Side-chain substitutions in a minibinder against rhamnosyl O-methyltransferase

The target is rhamnosyl O-methyltransferase from Mycobacterium bovis.

Target sequence: EEYHKWYYGNLVWTKTTYMGINCWKSVSDMWNYQEILSELQPSLVIEFGTRYGGSAVYFANIMRQIGQPFKVLTVDNSHKALDPRARREPDVLFVESSSTDPAIAEQIQRLKNEYPGKIFAILDSDHSMNHVLAEMKLLRPLLSAGDYLVVEDSNINGHPVLPGFGPGPYEAIEAYEDEFPNDYKHDAERENKFGWTSAPNGFLIRN

Starting binder sequence: QNFTPNDQLSSQDDWLKADILYSLKYIQTTPYPFAWKIQLNQWTLDLADEVDHPEAREQLKEEVRRVRRENERDERRAQ

The two are predicted to dock like this:
């Protein structure tokens, strides 16, 4: 917990890059994600929250090394921050839209038909409980048994950073599980592996 | 002390404001060396540039600069 507060309070995450592109994530979470991708072997990676595009490039590079057909879909309501180097990534579909727009669900279904297999999904677009809950509900009919969902930024609102921020992703996970208690199994081994994560309670395996 | 109210900010700007203020509090409460506090202050200023709302951005940048001046004064007194 002290290392977590140190990392976050010193803004180290704002200075983390991948291939020279800003990637506002914890390095230990990024390592965990590549281990998940290697084990899951997905054909579709879905990211809500693109920003600079560094994580999308990261996912594409990992999946390319795995060597099966794949697509990365990354959705953000604004491409203002999108790095031109990320934009050139050929295996990433960059979509400027709200992550809760029903059209995104239709696009994901089309991609599922084109890239059949397991799905790795990650939510990091918005920090309000209601938006994250809506994203989880949009994905509910699209994810199948064995698919993987990461809900990031569940460390805010006192878990353990930014105490008093207000209901965020952690509370969205709680609200979702109150309504749909059997949808996910928590991957406690992954969550705890590196001693801290920006996604507490957020490592979820679809049942 | 009067920042643009949260209900006038996008969700993204609201979160960035929280991060910036959290970092400034961290600068003010840690026993780290002056050089580290100055580096963190610069990183906080860089983060404030990410705020889209122009009035909020300038208010937050001015608060970052105020904390830097405070740290510089404190370092001179310690010398």
């Amino acid at each position: 917990e002290e290392y977590h507060k140190w990392y976050y309070g010193n803004l180290v995450w704002t200075k983390t890059t991948y291939m020279g592109i800003n990637c506002w994530k914890s390095v230990s979470d990024m390592w965990n994600y590549q281990e998940i991708l290697s084990e899951l072997q997905p054909s579709l990676v879905i990211e809500f929250g693109t920003r600079y595009g560094g994580s999308a490039v990261y996912f594409a590079n990992i999946m390319r090394q795995i060597g099966q057909p794949f697509k990365v879909l990354t959705v953000d309501n604004s491409h203002k921050a999108l790095d031109p180097r990320a934009r050139r990534e050929p295996d990433v579909l960059f979509v400027e839209s709200s992550s809760t727009d029903p059209a995104i669900a239709e696009q994901i279904q089309r991609l599922k038909n084109e890239y059949p297999g397991k799905i790795f999904a990650i939510l990091d677009s918005d920090h309000s409980m209601n938006h994250v809950l809506a994203e989880m509900k949009l994905l509910r009919p699209l994810l199948s048994a064995g698919d993987y969902l990461v809900v990031e930024d569940s460390n805010i609102n006192g878990h353990p950073v930014l105490p008093g921020f207000g209901p965020g992703p952690y509370e969205a996970i709680e609200a979702y599980e109150d309504e749909f208690p059997n949808d996910y199994k928590h991957d406690a081994e992954r969550e705890n592996k590196f001693g801290w994560t920006s996604a507490p309670n957020g490592f979820l395996i679809r049942n | 002390q009067n920042f643009t109210p949260n209900d006038q900010l996008s969700s993204q700007d609201d979160w960035l404001k929280a991060d910036i203020l959290y970092s400034l509090k961290y600068i003010q409460t840690t026993p780290y060396p002056f050089a580290w506090k100055i580096q963190l202050n610069q990183w906080t200023l860089d983060l404030a540039d990410e705020v889209d709302h122009p009035e909020a951005r300038e208010q937050l940048k001015e608060e970052v600069r105020r904390v830097r001046r405070e740290n510089e004064r404190d370092e001179r007194r310690a010398q």

All structures and outcomes here are computed rather than measured, so real binding may differ.

The first candidate puts Leu40→Glu and Glu50→Asp into the starting binder, our initial working design. Under these substitutions, predicted affinity goes down sharply. In the binder's second helix, Leu40 lies against target Asn10 and Leu11, while Glu50 reaches target Trp24, Arg51 and Tyr52. The variant cannot be placed reliably, so its contacts offer no explanation, though a charge beside a nonpolar leucine could be costly.

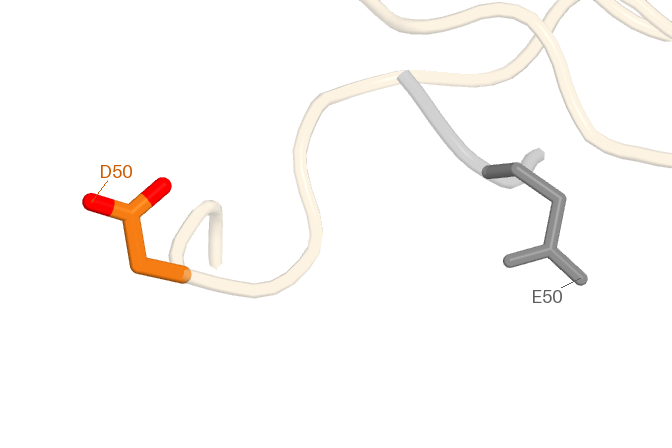
Glu50→Asp, with the old binder overlaid on the new pose, the old side chain gray and the new orange; target residues, blue in close-ups, are too distant to appear. Throughout, dashed lines are the polar contacts of just the one model drawn; the text goes by what most predictions agree on, which may be fewer bonds.

Next come Tyr22→Trp and Leu40→Tyr. The modelled hold on the target is neither appreciably tighter nor looser. In the first helix, Trp22 keeps the tyrosine's target neighbours, Tyr8, Gly9 and Val161 through Pro163, and adds Lys5, while Tyr40 loses target Leu11. Either aromatic ring seems to fit at position 22. The working design is unchanged.

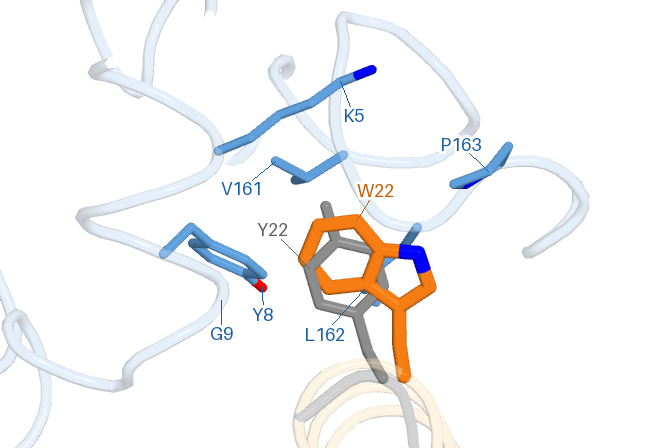
Tyr22→Trp among target Lys5, Tyr8, Gly9, Val161, Leu162 and Pro163.

For the candidate with Tyr32→Gln and Trp36→Gln, predicted affinity rises. Tyr32, in a binder loop, gives up a hydrogen bond to target Trp6, and Trp36 gives up one to target Asn10. Neither glutamine makes much contact, but binder Tyr26 now meets target Trp6, and Leu40 meets target Gly9. Removing bulky rings may let their neighbours settle closer. Both substitutions enter the working design.

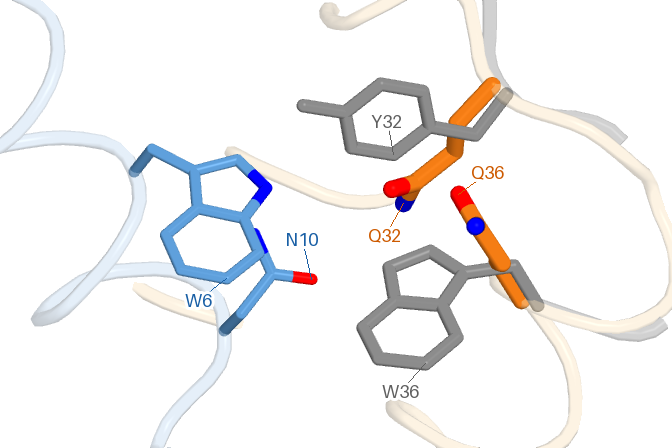
Tyr32→Gln and Trp36→Gln with target Trp6 and Asn10.

In this updated binder, Ile38→Lys with Trp43→Asn leaves computed binding about the same. Position 38 has no lasting target contact in either form. Asn43 stays against target Lys15 but lets go of Leu11, suggesting that the large tryptophan ring is dispensable. Neither substitution is kept.

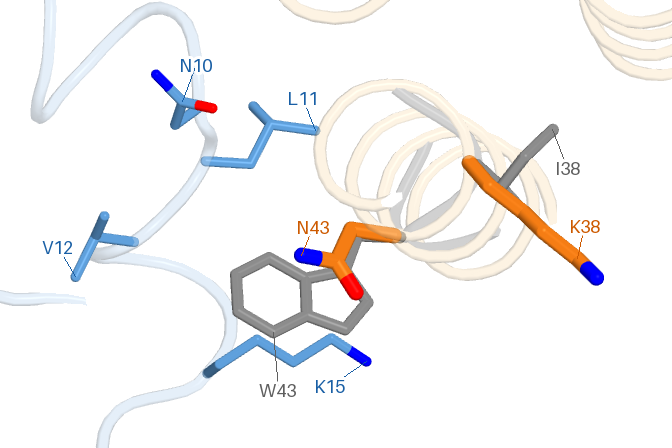
Trp43→Asn and Ile38→Lys with target Asn10, Leu11, Val12 and Lys15.

The predicted effect of Trp15→Phe with Trp43→Asn, judged against the working design, is a reduction in binding. Binder Trp15 sits among target Trp13, Trp24, His127 and Phe165. Phenylalanine trades Trp24 for target Ile156 and Leu162, while binder Tyr26 loses its contact with target Trp6 and its hydrogen bond to Asn10. Those distant losses may matter as much as the smaller ring, and the pair is dropped.

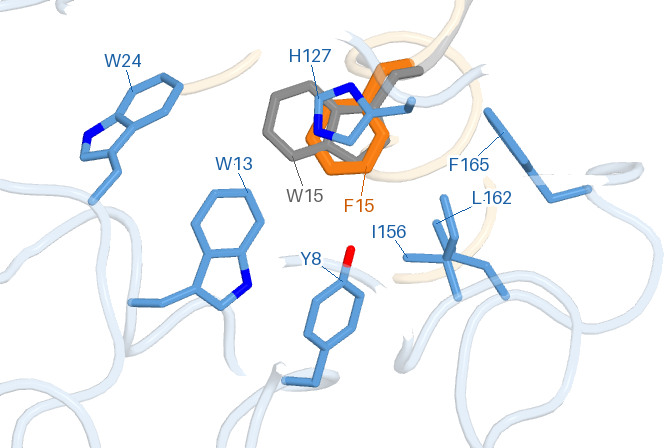
Trp15→Phe among target Trp13, Trp24, His127, Ile156, Leu162 and Phe165.

Under Leu16→Met and Asp19→Ser, both in the first helix, expected affinity goes down. Met16 only grazes target Trp24, where leucine rests against it. Ser19 preserves the hydrogen bond to target Tyr8 but loses aspartate's packing against Tyr8 and Trp13. A looser fit to these rings is a plausible cause, and neither substitution is retained.

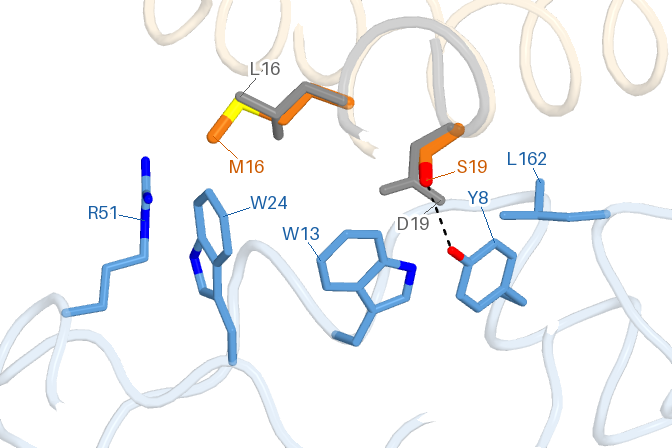
Asp19→Ser and Leu16→Met with target Tyr8, Trp13, Trp24 and Arg51.

The next substitutions are Leu40→Tyr and Asp52→Met. The predicted hold is far looser. Tyr40 exchanges contact with target Gly9 and Leu11 for a hydrogen bond to Trp6. Uncharged Met52, in a loop, cannot keep the salt bridge to target Lys80, and binder Ser11 loses its bond to target Asp126. Since Tyr40 is tolerated in an earlier pairing, suspicion falls on the missing bridge. The working design stands.

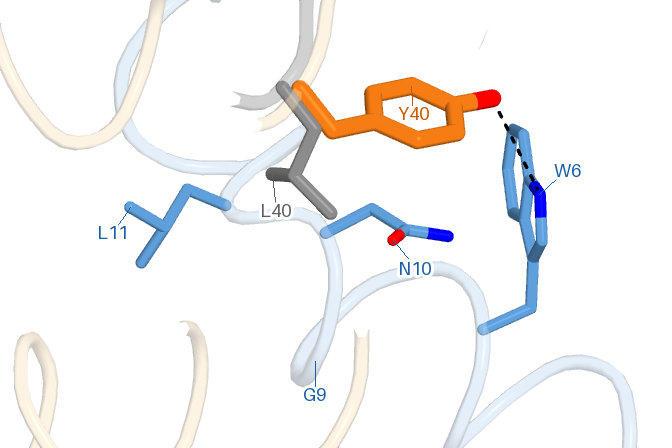
Leu40→Tyr beside target Trp6, Gly9, Asn10 and Leu11.

For the candidate with Asp19→Pro and Trp43→Asn, computed affinity falls steeply. Asn43 retains target Leu11 and Lys15, but Pro19 loses the hydrogen bond to target Tyr8, and binder Trp15 leaves target Trp13 and Trp24. Proline lacks the backbone amide hydrogen that a helix relies on, so it may distort this stretch. The pair is set aside.

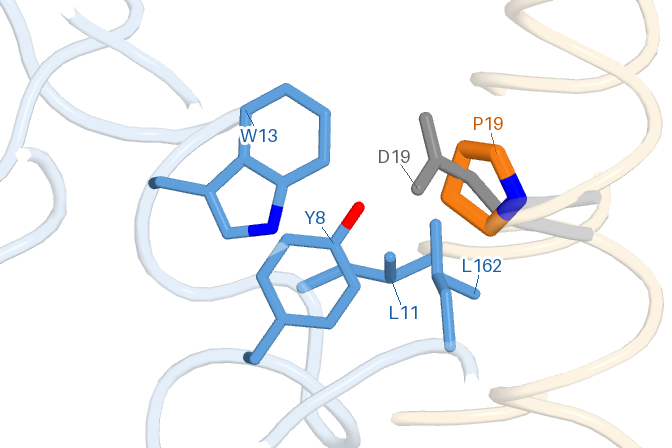
Asp19→Pro with target Tyr8, Leu11, Trp13 and Leu162.

In this binder, Trp15→Ala with Asp19→Lys is predicted to reduce binding. Alanine touches target His127 and Phe165 but not Trp13 or Trp24. Lys19 hydrogen-bonds to target His127 instead of Tyr8 and brings a positive charge near target Arg51. Lost nonpolar surface and repulsion could both contribute, and neither substitution is carried forward.

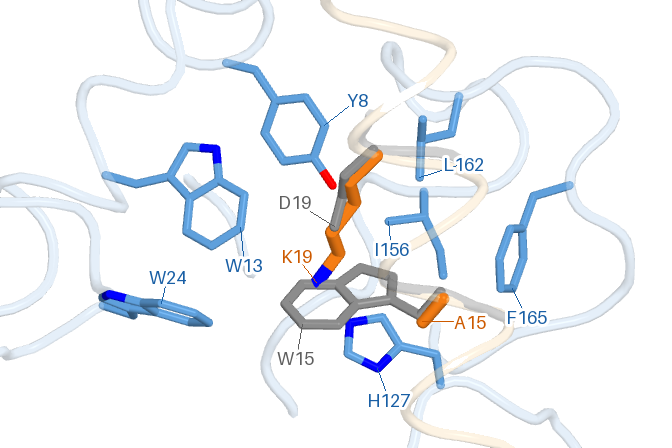
Trp15→Ala and Asp19→Lys among target Tyr8, Trp13, Trp24, His127 and Phe165.

The computed effect of Ser23→Trp with Asp46→Tyr is a large reduction in binding. In the working design, Ser23 hydrogen-bonds to the backbone of target Gly9, and Asp46 forms a salt bridge with target Lys15. No trustworthy arrangement emerges for the variant, so crowding at position 23 and loss of the charge pair remain conjectures. Both substitutions are discarded.

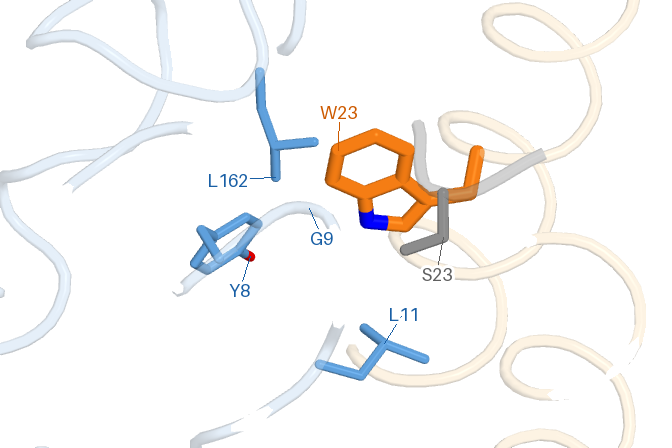
Ser23→Trp with target Tyr8, Gly9, Leu11 and Leu162.

Under Trp15→Leu and Leu40→Phe, predicted affinity holds roughly steady. Leu15 keeps only target His127 and Phe165, and Phe40 only target Asn10. New hydrogen bonds from binder Ser11 to target His127 may offset the lost packing. An aromatic ring at position 15 thus appears optional in this setting, but the working design stays as it is.

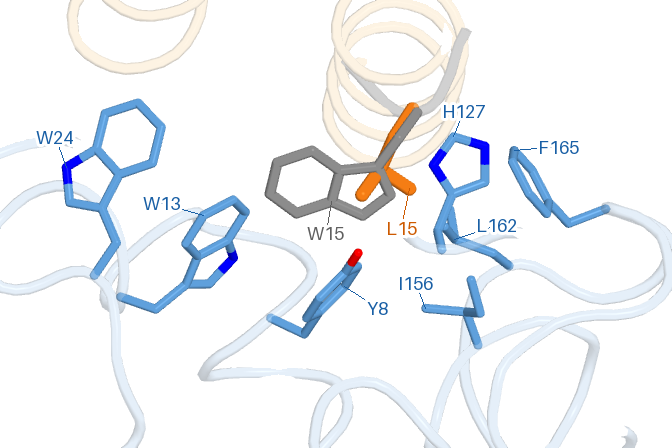
Trp15→Leu among target Trp13, Trp24, His127 and Phe165.

Now take Asp19→Thr with Glu50→Asp. The modelled hold is looser. Both new residues keep their predecessors' target partners, so local contacts do not explain the result. Elsewhere, binder Tyr26 and Leu40 leave target Gly9, and Asp52 loses its salt bridge to target Lys80, perhaps because the shorter Asp50 shifts the adjoining loop. Neither substitution is adopted.

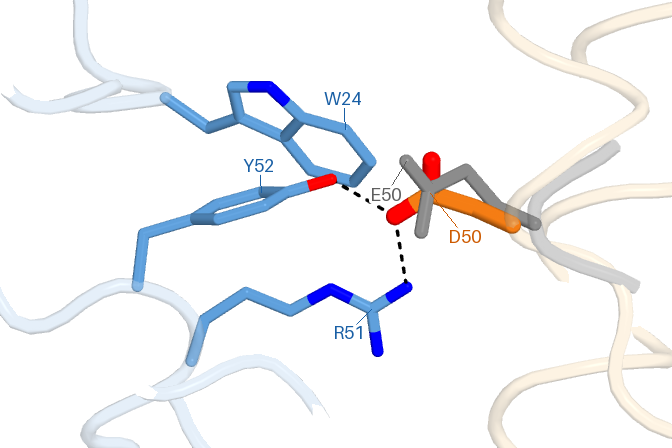
Glu50→Asp beside target Trp24, Arg51 and Tyr52.

For the candidate with Gln12→Asp and Trp15→Phe, expected affinity stays about level. Position 12 only brushes target Arg51 and Ser125 in either form. Phe15 again swaps target Trp24 for Ile156 and Leu162, but this time binder Tyr26 keeps its contacts. How phenylalanine fares apparently depends on what accompanies it. The working design remains in place.

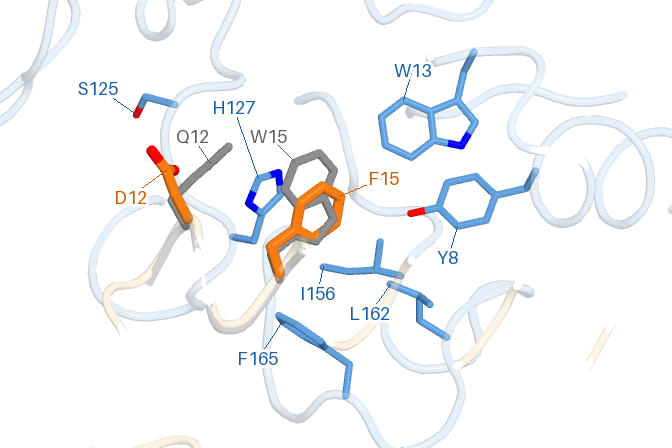
Trp15→Phe and Gln12→Asp with target Trp13, Ser125, His127, Ile156, Leu162 and Phe165.

In this binder, Trp15→Tyr with Ser23→Lys greatly reduces predicted binding. Tyr15 gains a hydrogen bond to target Tyr8 but leaves Trp13 and Trp24. Lys23 keeps the bond to the backbone of target Gly9, yet binder Leu16, Ala18 and Tyr22 all lose packing. A polar hydroxyl at 15 or a long side chain at 23 may unseat the first helix. The pair is rejected.

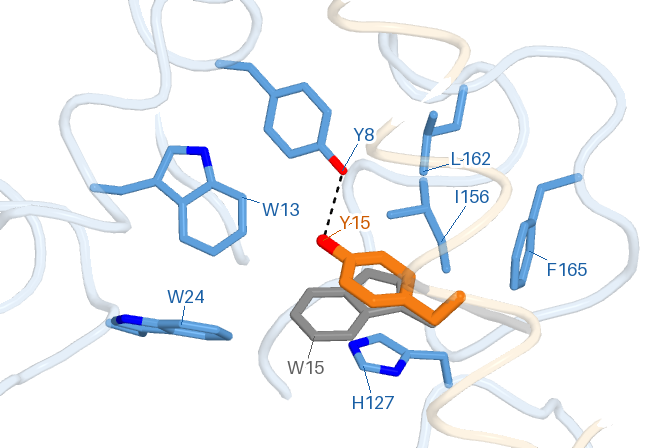
Trp15→Tyr among target Tyr8, Trp13, Trp24, His127 and Phe165.

The predicted effect of Gln12→Asp with Leu40→Ala, judged against the working design, is an improvement in binding. Here Asp12 forms a salt bridge with target Arg51, which neutral glutamine cannot do. Ala40 retains only target Asn10, while binder Tyr26, Gln32 and Gln36 gain contacts with target Lys5, Asn10 and Trp6, respectively, although Tyr26 loses its hydrogen bond to Asn10. Charge pairing and reduced bulk may both help. Both substitutions join the working design.

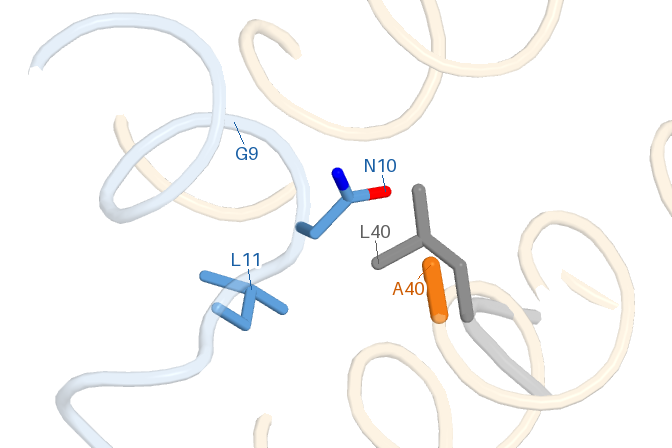
Leu40→Ala beside target Gly9, Asn10 and Leu11.

Under Trp43→Asn and Thr44→Ala, computed affinity goes up slightly. Asn43 gives up target Val12, keeps Leu11 and Lys15, and hydrogen-bonds to the backbone of target Asn10. Ala44 has only a glancing contact with target Leu11, where threonine lies closer. Asn43 also occurs in level and poorer candidates, so the small gain belongs to the pair, which is carried forward.

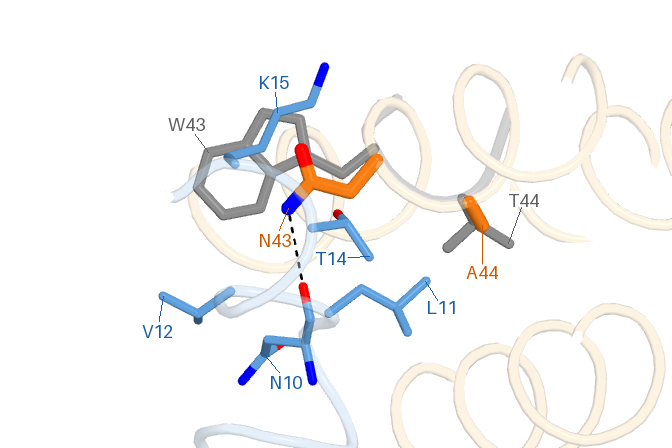
Trp43→Asn and Thr44→Ala with target Asn10, Leu11, Val12, Thr14 and Lys15.

This candidate is the best overall, combining Gln12→Asp, Tyr32→Gln, Trp36→Gln, Leu40→Ala, Trp43→Asn and Thr44→Ala. Its interface is confidently modelled, and its predicted binding is far better than that of the start.

Final binder sequence: QNFTPNDQLSSDDDWLKADILYSLKYIQTTPQPFAQKIQANQNALDLADEVDHPEAREQLKEEVRRVRRENERDERRAQ

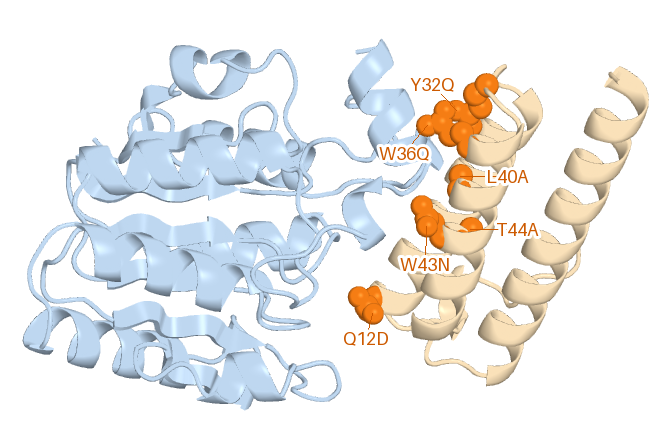
The final complex, with the target pale blue, the binder pale orange and side chains that differ from the start as orange spheres.

The predictions favor a first helix that presents large, mostly nonpolar side chains: Trp15 among target Trp13, Trp24, His127 and Phe165, an aromatic ring at 22, and Tyr26 along the target helix. Phenylalanine or leucine can serve at 15 in some pairings. The predictions also favor keeping Asp19 and the small Ser23, which bond to target Tyr8 and Gly9. Every candidate replacing either fares worse, though always alongside another substitution.

Around target Trp6, Asn10 and Leu11, the preferred combination is less bulky, with glutamine at binder positions 32 and 36, alanine at 40 and 44, and asparagine at 43. Acidic binder residues match the target's positive charges: Asp12 and Glu50 with Arg51, Asp46 with Lys15, and Asp52 with Lys80. The predictions argue against removing these acids, against proline or lysine at 19 and large residues at 23, and, more tentatively, against a negative charge at 40.